The target is the AP complex subunit sigma from Atherinomorphae.

Target sequence: MIKFVLMVNQQGQTRLSRYYESVELSRRAALEADAVRCCLSRKKDQCSFVEFKDFKLVYRQYAALIIVVGVSDGENELSIYELIHNFYSGSFR

Starting nanobody, numbered sequentially along the chain: QVQLVESGGGLVQVGGSLRLSCVVSGSIDFFLLMGWYRQAPGKRREMVADIFSGGGIIYAGSVKGRFTISRDNAKKTSYLQMNNVKPEDTGVYYCRLDSDGSYWGQGTQVTVSS

Computed backbone of the complex, before any changes:
Amino acid sequence: MIKFVLMVNQQGQTRLSRYYESVELSRRAALEADAVRCCLSRKKDQCSFVEFKDFKLVYRQYAALIIVVGVSDGENELSIYELIHNFYSGSFR
Amino acid sequence: QVQLVESGGGLVQVGGSLRLSCVVSGSIDFFLLMGWYRQAPGKRREMVADIFSGGGIIYAGSVKGRFTISRDNAKKTSYLQMNNVKPEDTGVYYCRLDSDGSYWGQGTQVTVSS
Repeated sequence: MIKFVLMVNQQGQTRLSRYYESVELSRRAALEADAVRCCLSRKKDQCSFVEFKDFKLVYRQYAALIIVVGVSDGENELSIYELIHNFYSGSFR
Repeated sequence: QVQLVESGGGLVQVGGSLRLSCVVSGSIDFFLLMGWYRQAPGKRREMVADIFSGGGIIYAGSVKGRFTISRDNAKKTSYLQMNNVKPEDTGVYYCRLDSDGSYWGQGTQVTVSS
């Protein structure tokens, strides 16, 4: 199950956050910051699938954006990784 | 400036089909996400379907397999094809666009009758 999708630009600004499970507004900013920091702290040779709290993160870094997806157990991480390629066309500005 | 106009709402019988459209007008030359939401009386607005600029799609579990979201970039239009509708699909359907900000339409009523 996809829990959320985040798109963050190179300046650190959140361009999109979409939640597919209920998350209280007061908790979203910290969750987003922690998830992005977790993904950006990883080395280039590390897998783009990471355990995070009680779920997993799947991310892809593009020139203009990093896209981070939170997923629950039972999701195929490789399928989510391929789906992220279809979230962003690269035609942004 | 940027306006989203929904159309296609109305009365539909249980098990029937209805197609909603959302046309984006104004100064928008890109988007990240187009989506459909709905709100039933006494309930909060809920996501129905999202289609991302690259073509990826996410559906709410309650509509997966029955509804189809699509878009036409040349016409700046999003479509929601509603098939095999149920009474719980009754509500106001809102179009959403995410680009340099978030934009909403005013909504179109869908009423499912038996």

No experiment stands behind these structures or binding outcomes; all are predictions.

The first candidate, Asp50Thr/Ile57Ser, has far lower predicted affinity than the starting design, which remains the incumbent. In the binder's CDR2, Asp50 forms a salt bridge with target Arg18 and a hydrogen bond to target Tyr20, whereas Ile57 has no stable contact. The mutant cannot be placed reliably. Losing the carboxylate is the likelier cause, though the two mutations are not separated.

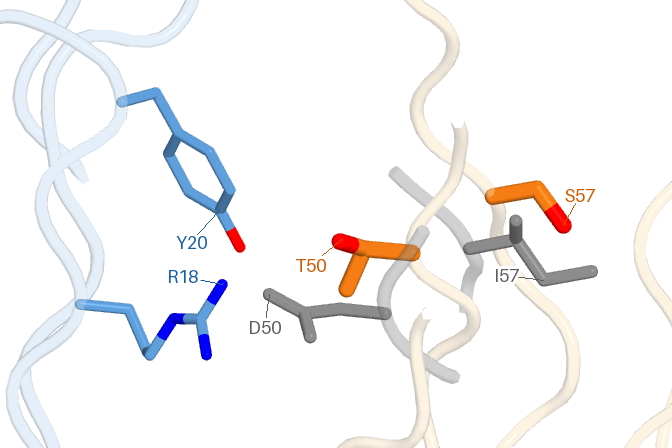
Asp50Thr/Ile57Ser near target Arg18 and Tyr20, with old side chains gray, new ones orange and target residues blue. The close-ups each come from a single predicted structure, whose polar contacts are dashed; a bond that most other predictions lack is treated as absent in the text.

The Ser53Glu/Gly56Leu mutations compromise predicted affinity. In the incumbent's CDR2, Ser53 hydrogen-bonds to the target backbone at Phe87 and Ser89, and Gly56 pairs backbone to backbone with target Asn86. Such close approaches may leave little room for these longer side chains, but the candidate has no dependable pose to confirm it.

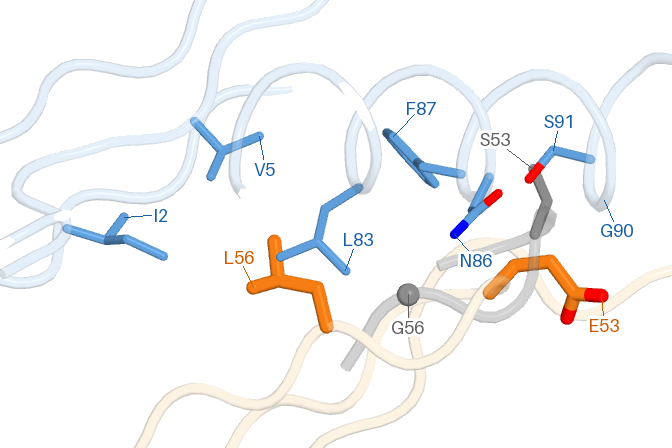
Ser53Glu/Gly56Leu beside target Leu83, Asn86, Phe87 and Gly90.

The predicted outcome of Asp50Phe is a large loss of binding, with no convincing complex. This time binder position 50 changes alone. A phenyl ring could in principle pack against target Tyr20, but it can neither hydrogen-bond to it as aspartate does nor balance the charge of target Arg18.

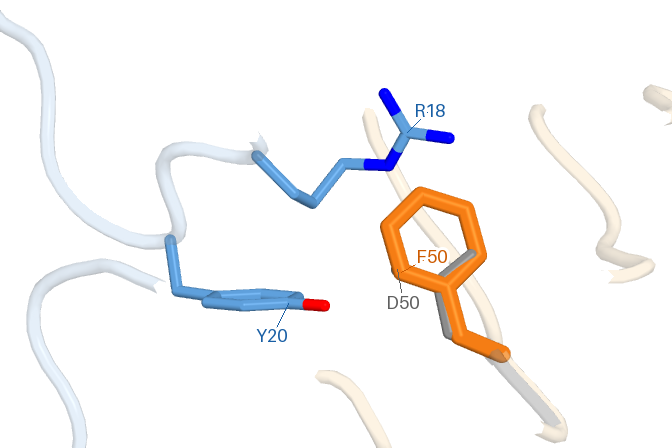
Asp50Phe overlaid on the earlier design's pose, with target Arg18 and Tyr20.

For Leu33Ala/Arg96Asp, computed affinity is improved, and this candidate becomes the incumbent. Arg96 in CDR3 holds a positive charge close to target Arg18; aspartate turns that likely repulsion into a salt bridge. In CDR1, Leu33 rests against target Leu16, while alanine only grazes Leu16 and Arg18. Binder Phe52 now reaches Leu16, and binder Tyr37 loses its hydrogen bond to Arg18. Charge reversal is an attractive explanation, but either mutation may contribute.

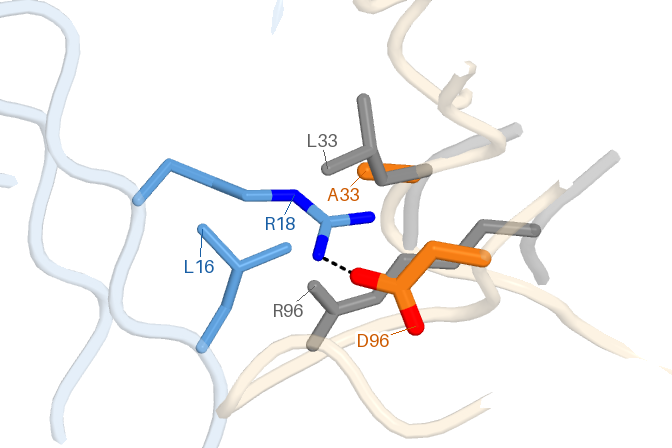
Leu33Ala/Arg96Asp beside target Leu16 and Arg18.

With Phe30Leu/Ile58Ala, predicted affinity is diminished versus the incumbent. Ile58 in CDR2 spans target Ile2, Tyr20 and Phe87, whereas alanine reaches only Tyr20, and binder Ser53 and Gly54 lose hydrogen bonds to the Phe87 backbone. In CDR1, Leu30 touches target Phe92 where Phe30 has no lasting contact, and binder Leu32 joins it. That new packing apparently cannot offset the losses.

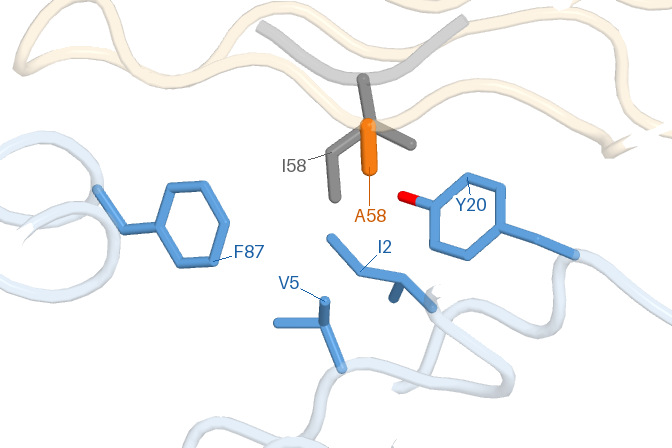
Ile58Ala among target Ile2, Val5, Tyr20 and Phe87.

The Phe52Glu/Ile58Lys mutations severely weaken modelled binding and leave no reliable pose. Phe52 in CDR2 lies against target Val5, Met7, Leu16 and Phe87, next to the patch covered by binder Ile58. Burying charges on this largely nonpolar surface would probably strip them of water with little in return.

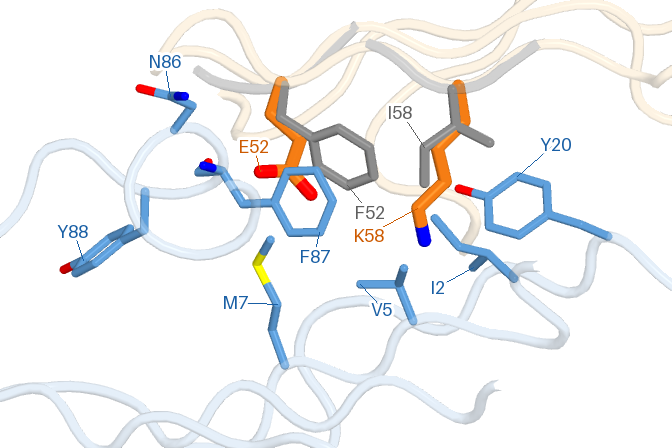
Phe52Glu/Ile58Lys overlaid on the earlier design's pose, with target Ile2, Val5, Met7, Tyr20 and Phe87.

The outcome of Asp98Val is a predicted gain in binding, and it is carried forward. In the incumbent's CDR3, Asp98 merely brushes target Arg15, Leu16 and Arg18. Valine settles against Leu16, and the binder's framework Met47 gains contact with Arg18. With binder Asp50 and Asp96 already pairing with that arginine, nonpolar contact seems more useful here than a third carboxylate.

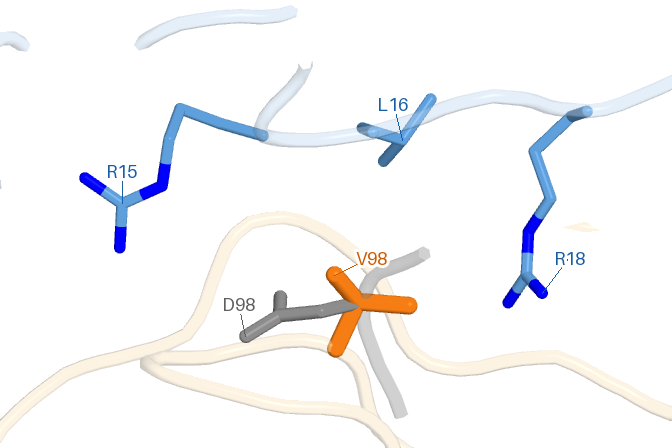
Asp98Val beside target Arg15, Leu16 and Arg18.

For Phe52Met/Asp96Asn, expected affinity is badly compromised. Methionine replaces a rigid ring on the target's hydrophobic patch with a flexible chain, while asparagine removes the charge that pairs with target Arg18. No trustworthy complex emerges, and this candidate alone cannot tell us which change matters more.

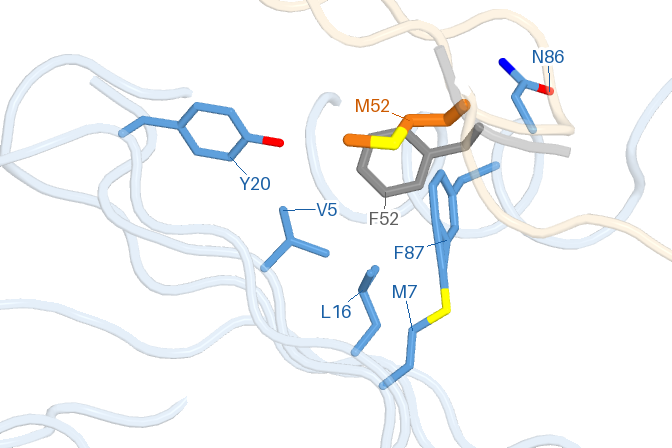
Phe52Met among target Val5, Met7, Leu16 and Phe87.

Phe52Lys/Ile58Leu leaves predicted affinity far below the incumbent's, with the pose unresolved. Lysine brings a charge to the nonpolar site around target Val5 and Phe87, making it the stronger suspect. Leucine keeps binder position 58 hydrophobic, although its different branching could disturb the fit against target Ile2 and Tyr20.

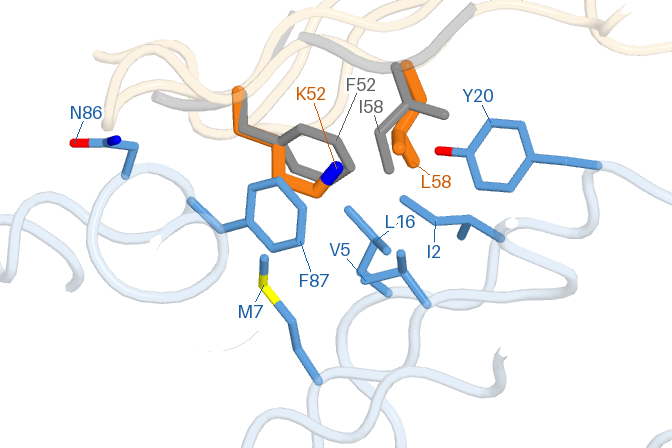
Phe52Lys/Ile58Leu overlaid on the earlier design's pose, with target Ile2, Val5, Tyr20 and Phe87.

The Asp50Glu mutation sharply reduces computed affinity, and the binder no longer docks convincingly. Glutamate keeps the charge and adds just one methylene. Engaging target Arg18 and Tyr20 together therefore seems to require a carboxylate at aspartate's particular reach.

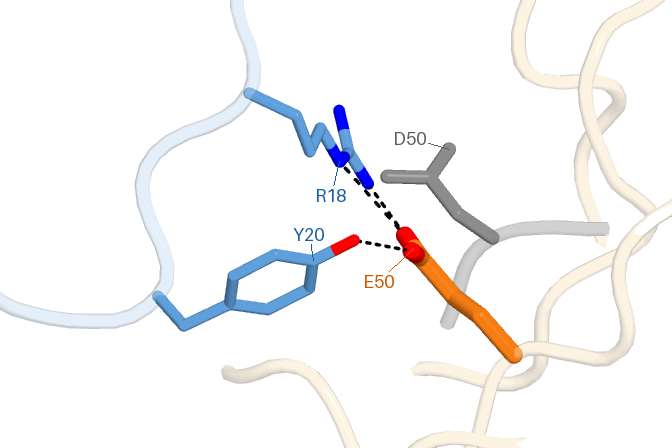
Asp50Glu beside target Arg18 and Tyr20.

The outcome of Phe52Val is a large predicted loss of binding, without a credible pose. Valine is hydrophobic, but it is short and branches at the beta carbon, next to the backbone. It may fail to reach the surface that the ring covers on target Val5, Met7, Leu16 and Phe87.

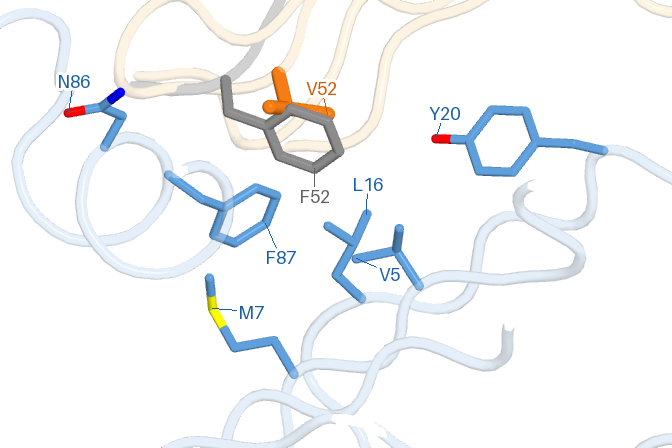
Phe52Val among target Val5, Met7, Leu16 and Phe87.

For Phe52Leu/Gly56Ala, modelled affinity is improved, giving a new incumbent. Leu52 keeps contact with target Val5 and Phe87 while giving up Met7 and Leu16. Ala56 trades glycine's backbone hydrogen bond with target Asn86 for packing against Leu83 in a target helix.

The rest of the binder adjusts. Ala33 now packs against target Arg18 and Tyr37 regains its hydrogen bond there, while Met47 and Asp50 lose their packing on it. Binder Ser53 leans on target Phe87 instead of bonding to its backbone. Neither mutation can be credited alone, but position 52 evidently need not be aromatic.

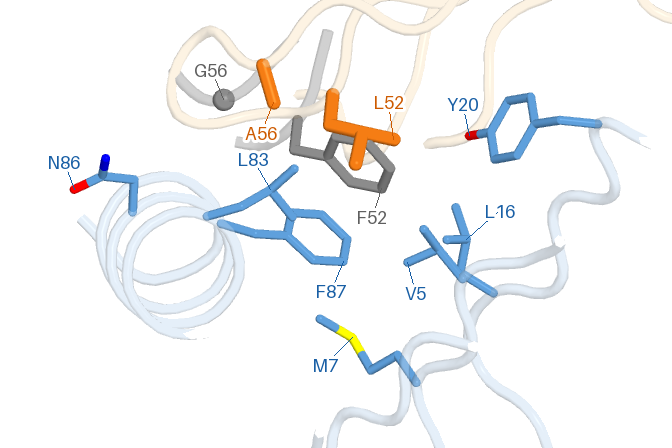
Phe52Leu/Gly56Ala among target Val5, Leu83, Asn86 and Phe87.

With Leu52Val, predicted affinity falls far below the incumbent's, and placement becomes uncertain. Valine has now fared poorly in two backgrounds, supporting the idea that this side chain must extend further to meet target Val5 and Phe87.

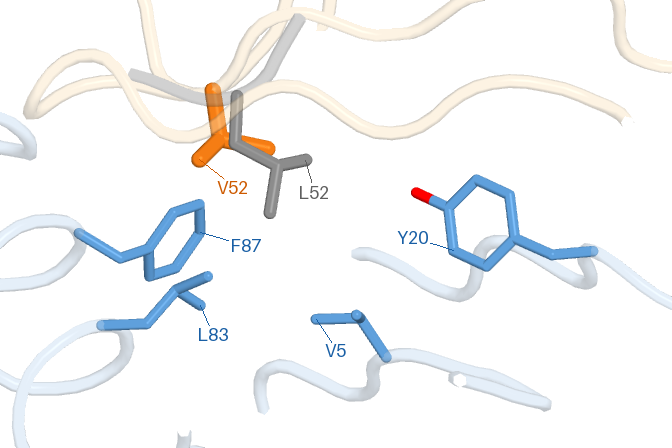
Leu52Val near target Val5, Tyr20, Leu83 and Phe87.

The Ser53Gly/Asp96Asn mutations leave predicted affinity about the same, so the incumbent stays. Ser53 touches target Phe87 and hydrogen-bonds to the backbone of Gly90 and Ser91; glycine only skims that stretch. Asn96 replaces the salt bridge to target Arg18 with a hydrogen bond, and binder Leu32 gains contact with target Phe92. Tolerance of asparagine here points toward methionine as the trouble in Phe52Met/Asp96Asn, although the backgrounds differ.

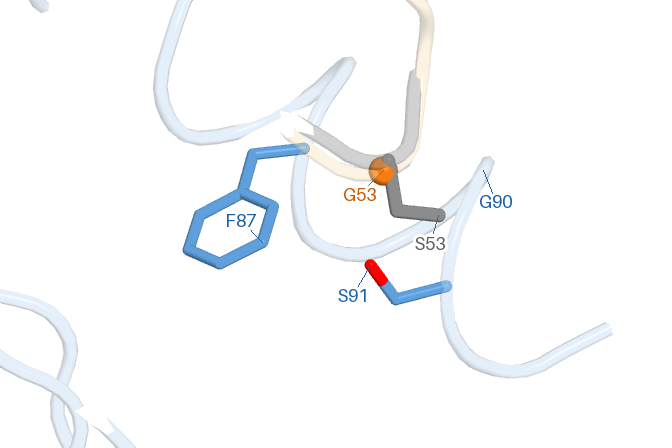
Ser53Gly beside target Phe87, Gly90 and Ser91.

The computed outcome of Leu52Ile/Ser53Lys is a steep loss of binding, with no settled pose. Isoleucine shares valine's beta branch and may fit target Val5 and Phe87 poorly. Lysine puts a long, charged chain where serine nestles against the target backbone. Either could be responsible.

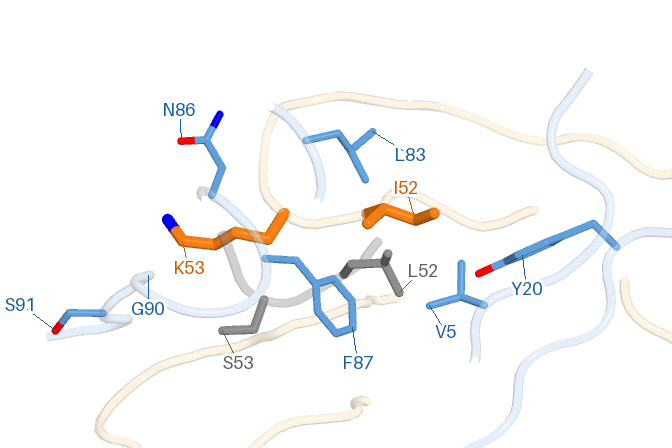
Leu52Ile/Ser53Lys near target Val5, Phe87, Gly90 and Ser91.

For Ala33Trp/Ser53Leu, predicted affinity is heavily compromised. Both mutations enlarge small binder residues that already touch the target, Ala33 at Arg18 and Ser53 around Phe87 and Gly90. Crowding is plausible, though there is no reliable structure in which to check it.

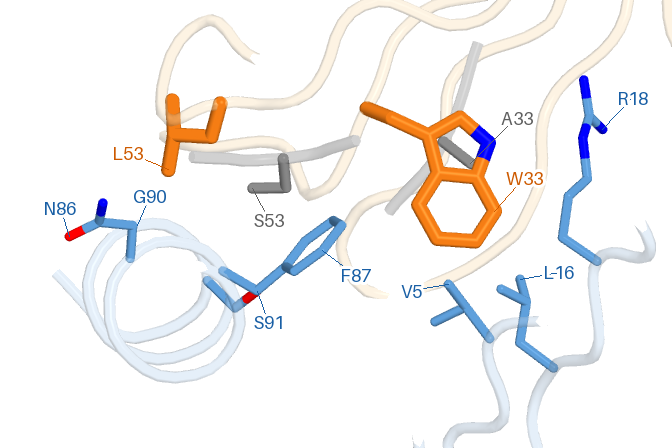
Ala33Trp/Ser53Leu near target Leu16, Arg18, Phe87 and Gly90.

With Leu32Val/Ser53Ile, expected affinity is greatly diminished and the complex is poorly defined. Shortening Leu32 in CDR1 may cost its contacts with target Leu16 and Ser91, while isoleucine replaces serine's hydrogen-bonding hydroxyl with bulk. Every enlargement of binder position 53 has accompanied a loss, though always alongside another mutation.

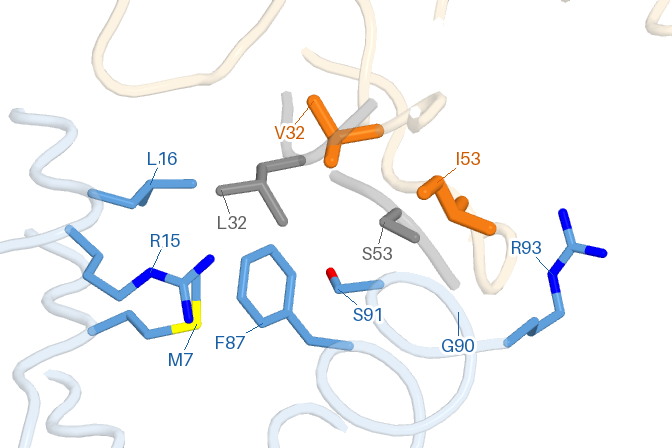
Leu32Val/Ser53Ile near target Leu16, Phe87, Gly90 and Ser91.

The Ile58Asn mutation strongly lowers predicted affinity and yields no dependable pose. Isoleucine rests on target Ile2 and Tyr20. Asparagine is not much smaller but is polar, which suggests that this site depends on hydrophobic packing.

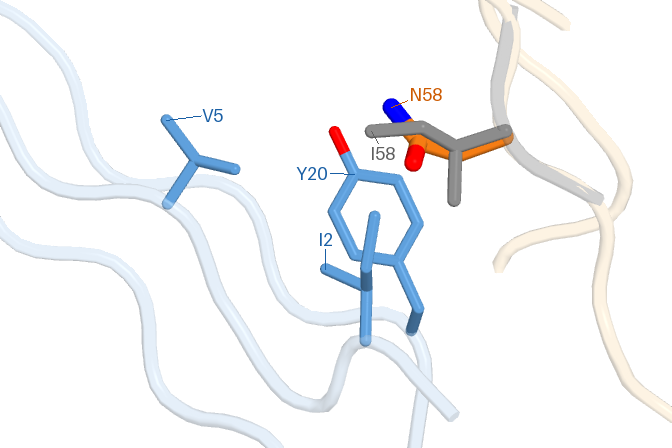
Ile58Asn overlaid on the earlier design's pose, with target Ile2, Val5 and Tyr20.

The best design overall carries Leu33Ala/Phe52Leu/Gly56Ala/Arg96Asp/Asp98Val. It has a confidently modelled interface and is predicted to bind far better than the starting nanobody.

Final sequence: QVQLVESGGGLVQVGGSLRLSCVVSGSIDFFLAMGWYRQAPGKRREMVADILSGGAIIYAGSVKGRFTISRDNAKKTSYLQMNNVKPEDTGVYYCDLVSDGSYWGQGTQVTVSS

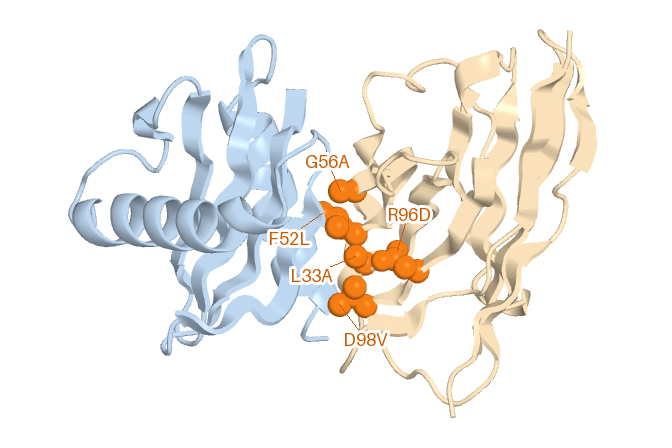
The final complex, with the target pale blue, the binder pale orange and side chains that differ from the start as orange spheres.

The predictions favor a binder that surrounds target Arg18 with complementary partners. Binder position 50 calls for aspartate, which also hydrogen-bonds to target Tyr20; even glutamate is a poor substitute. Position 96 suits aspartate and appears to tolerate asparagine, while a positive charge there seems best avoided. In the binder's framework, Tyr37 hydrogen-bonds to target Arg18, Met47 touches Tyr20 and Arg44 pairs with Glu24, though none of these three is tested by mutation.

Around that polar center, the predictions favor hydrophobic side chains of the right shape: leucine or phenylalanine at binder position 52 against target Val5 and Phe87, isoleucine at 58 against Ile2 and Tyr20, and leucine at 32 and valine at 98 against Leu16. Small residues appear preferable at 33, 53 and 56, although that evidence comes only from paired mutations. The predictions argue against bulk at those close approaches, valine at 52, and polar or charged side chains at 52 and 58.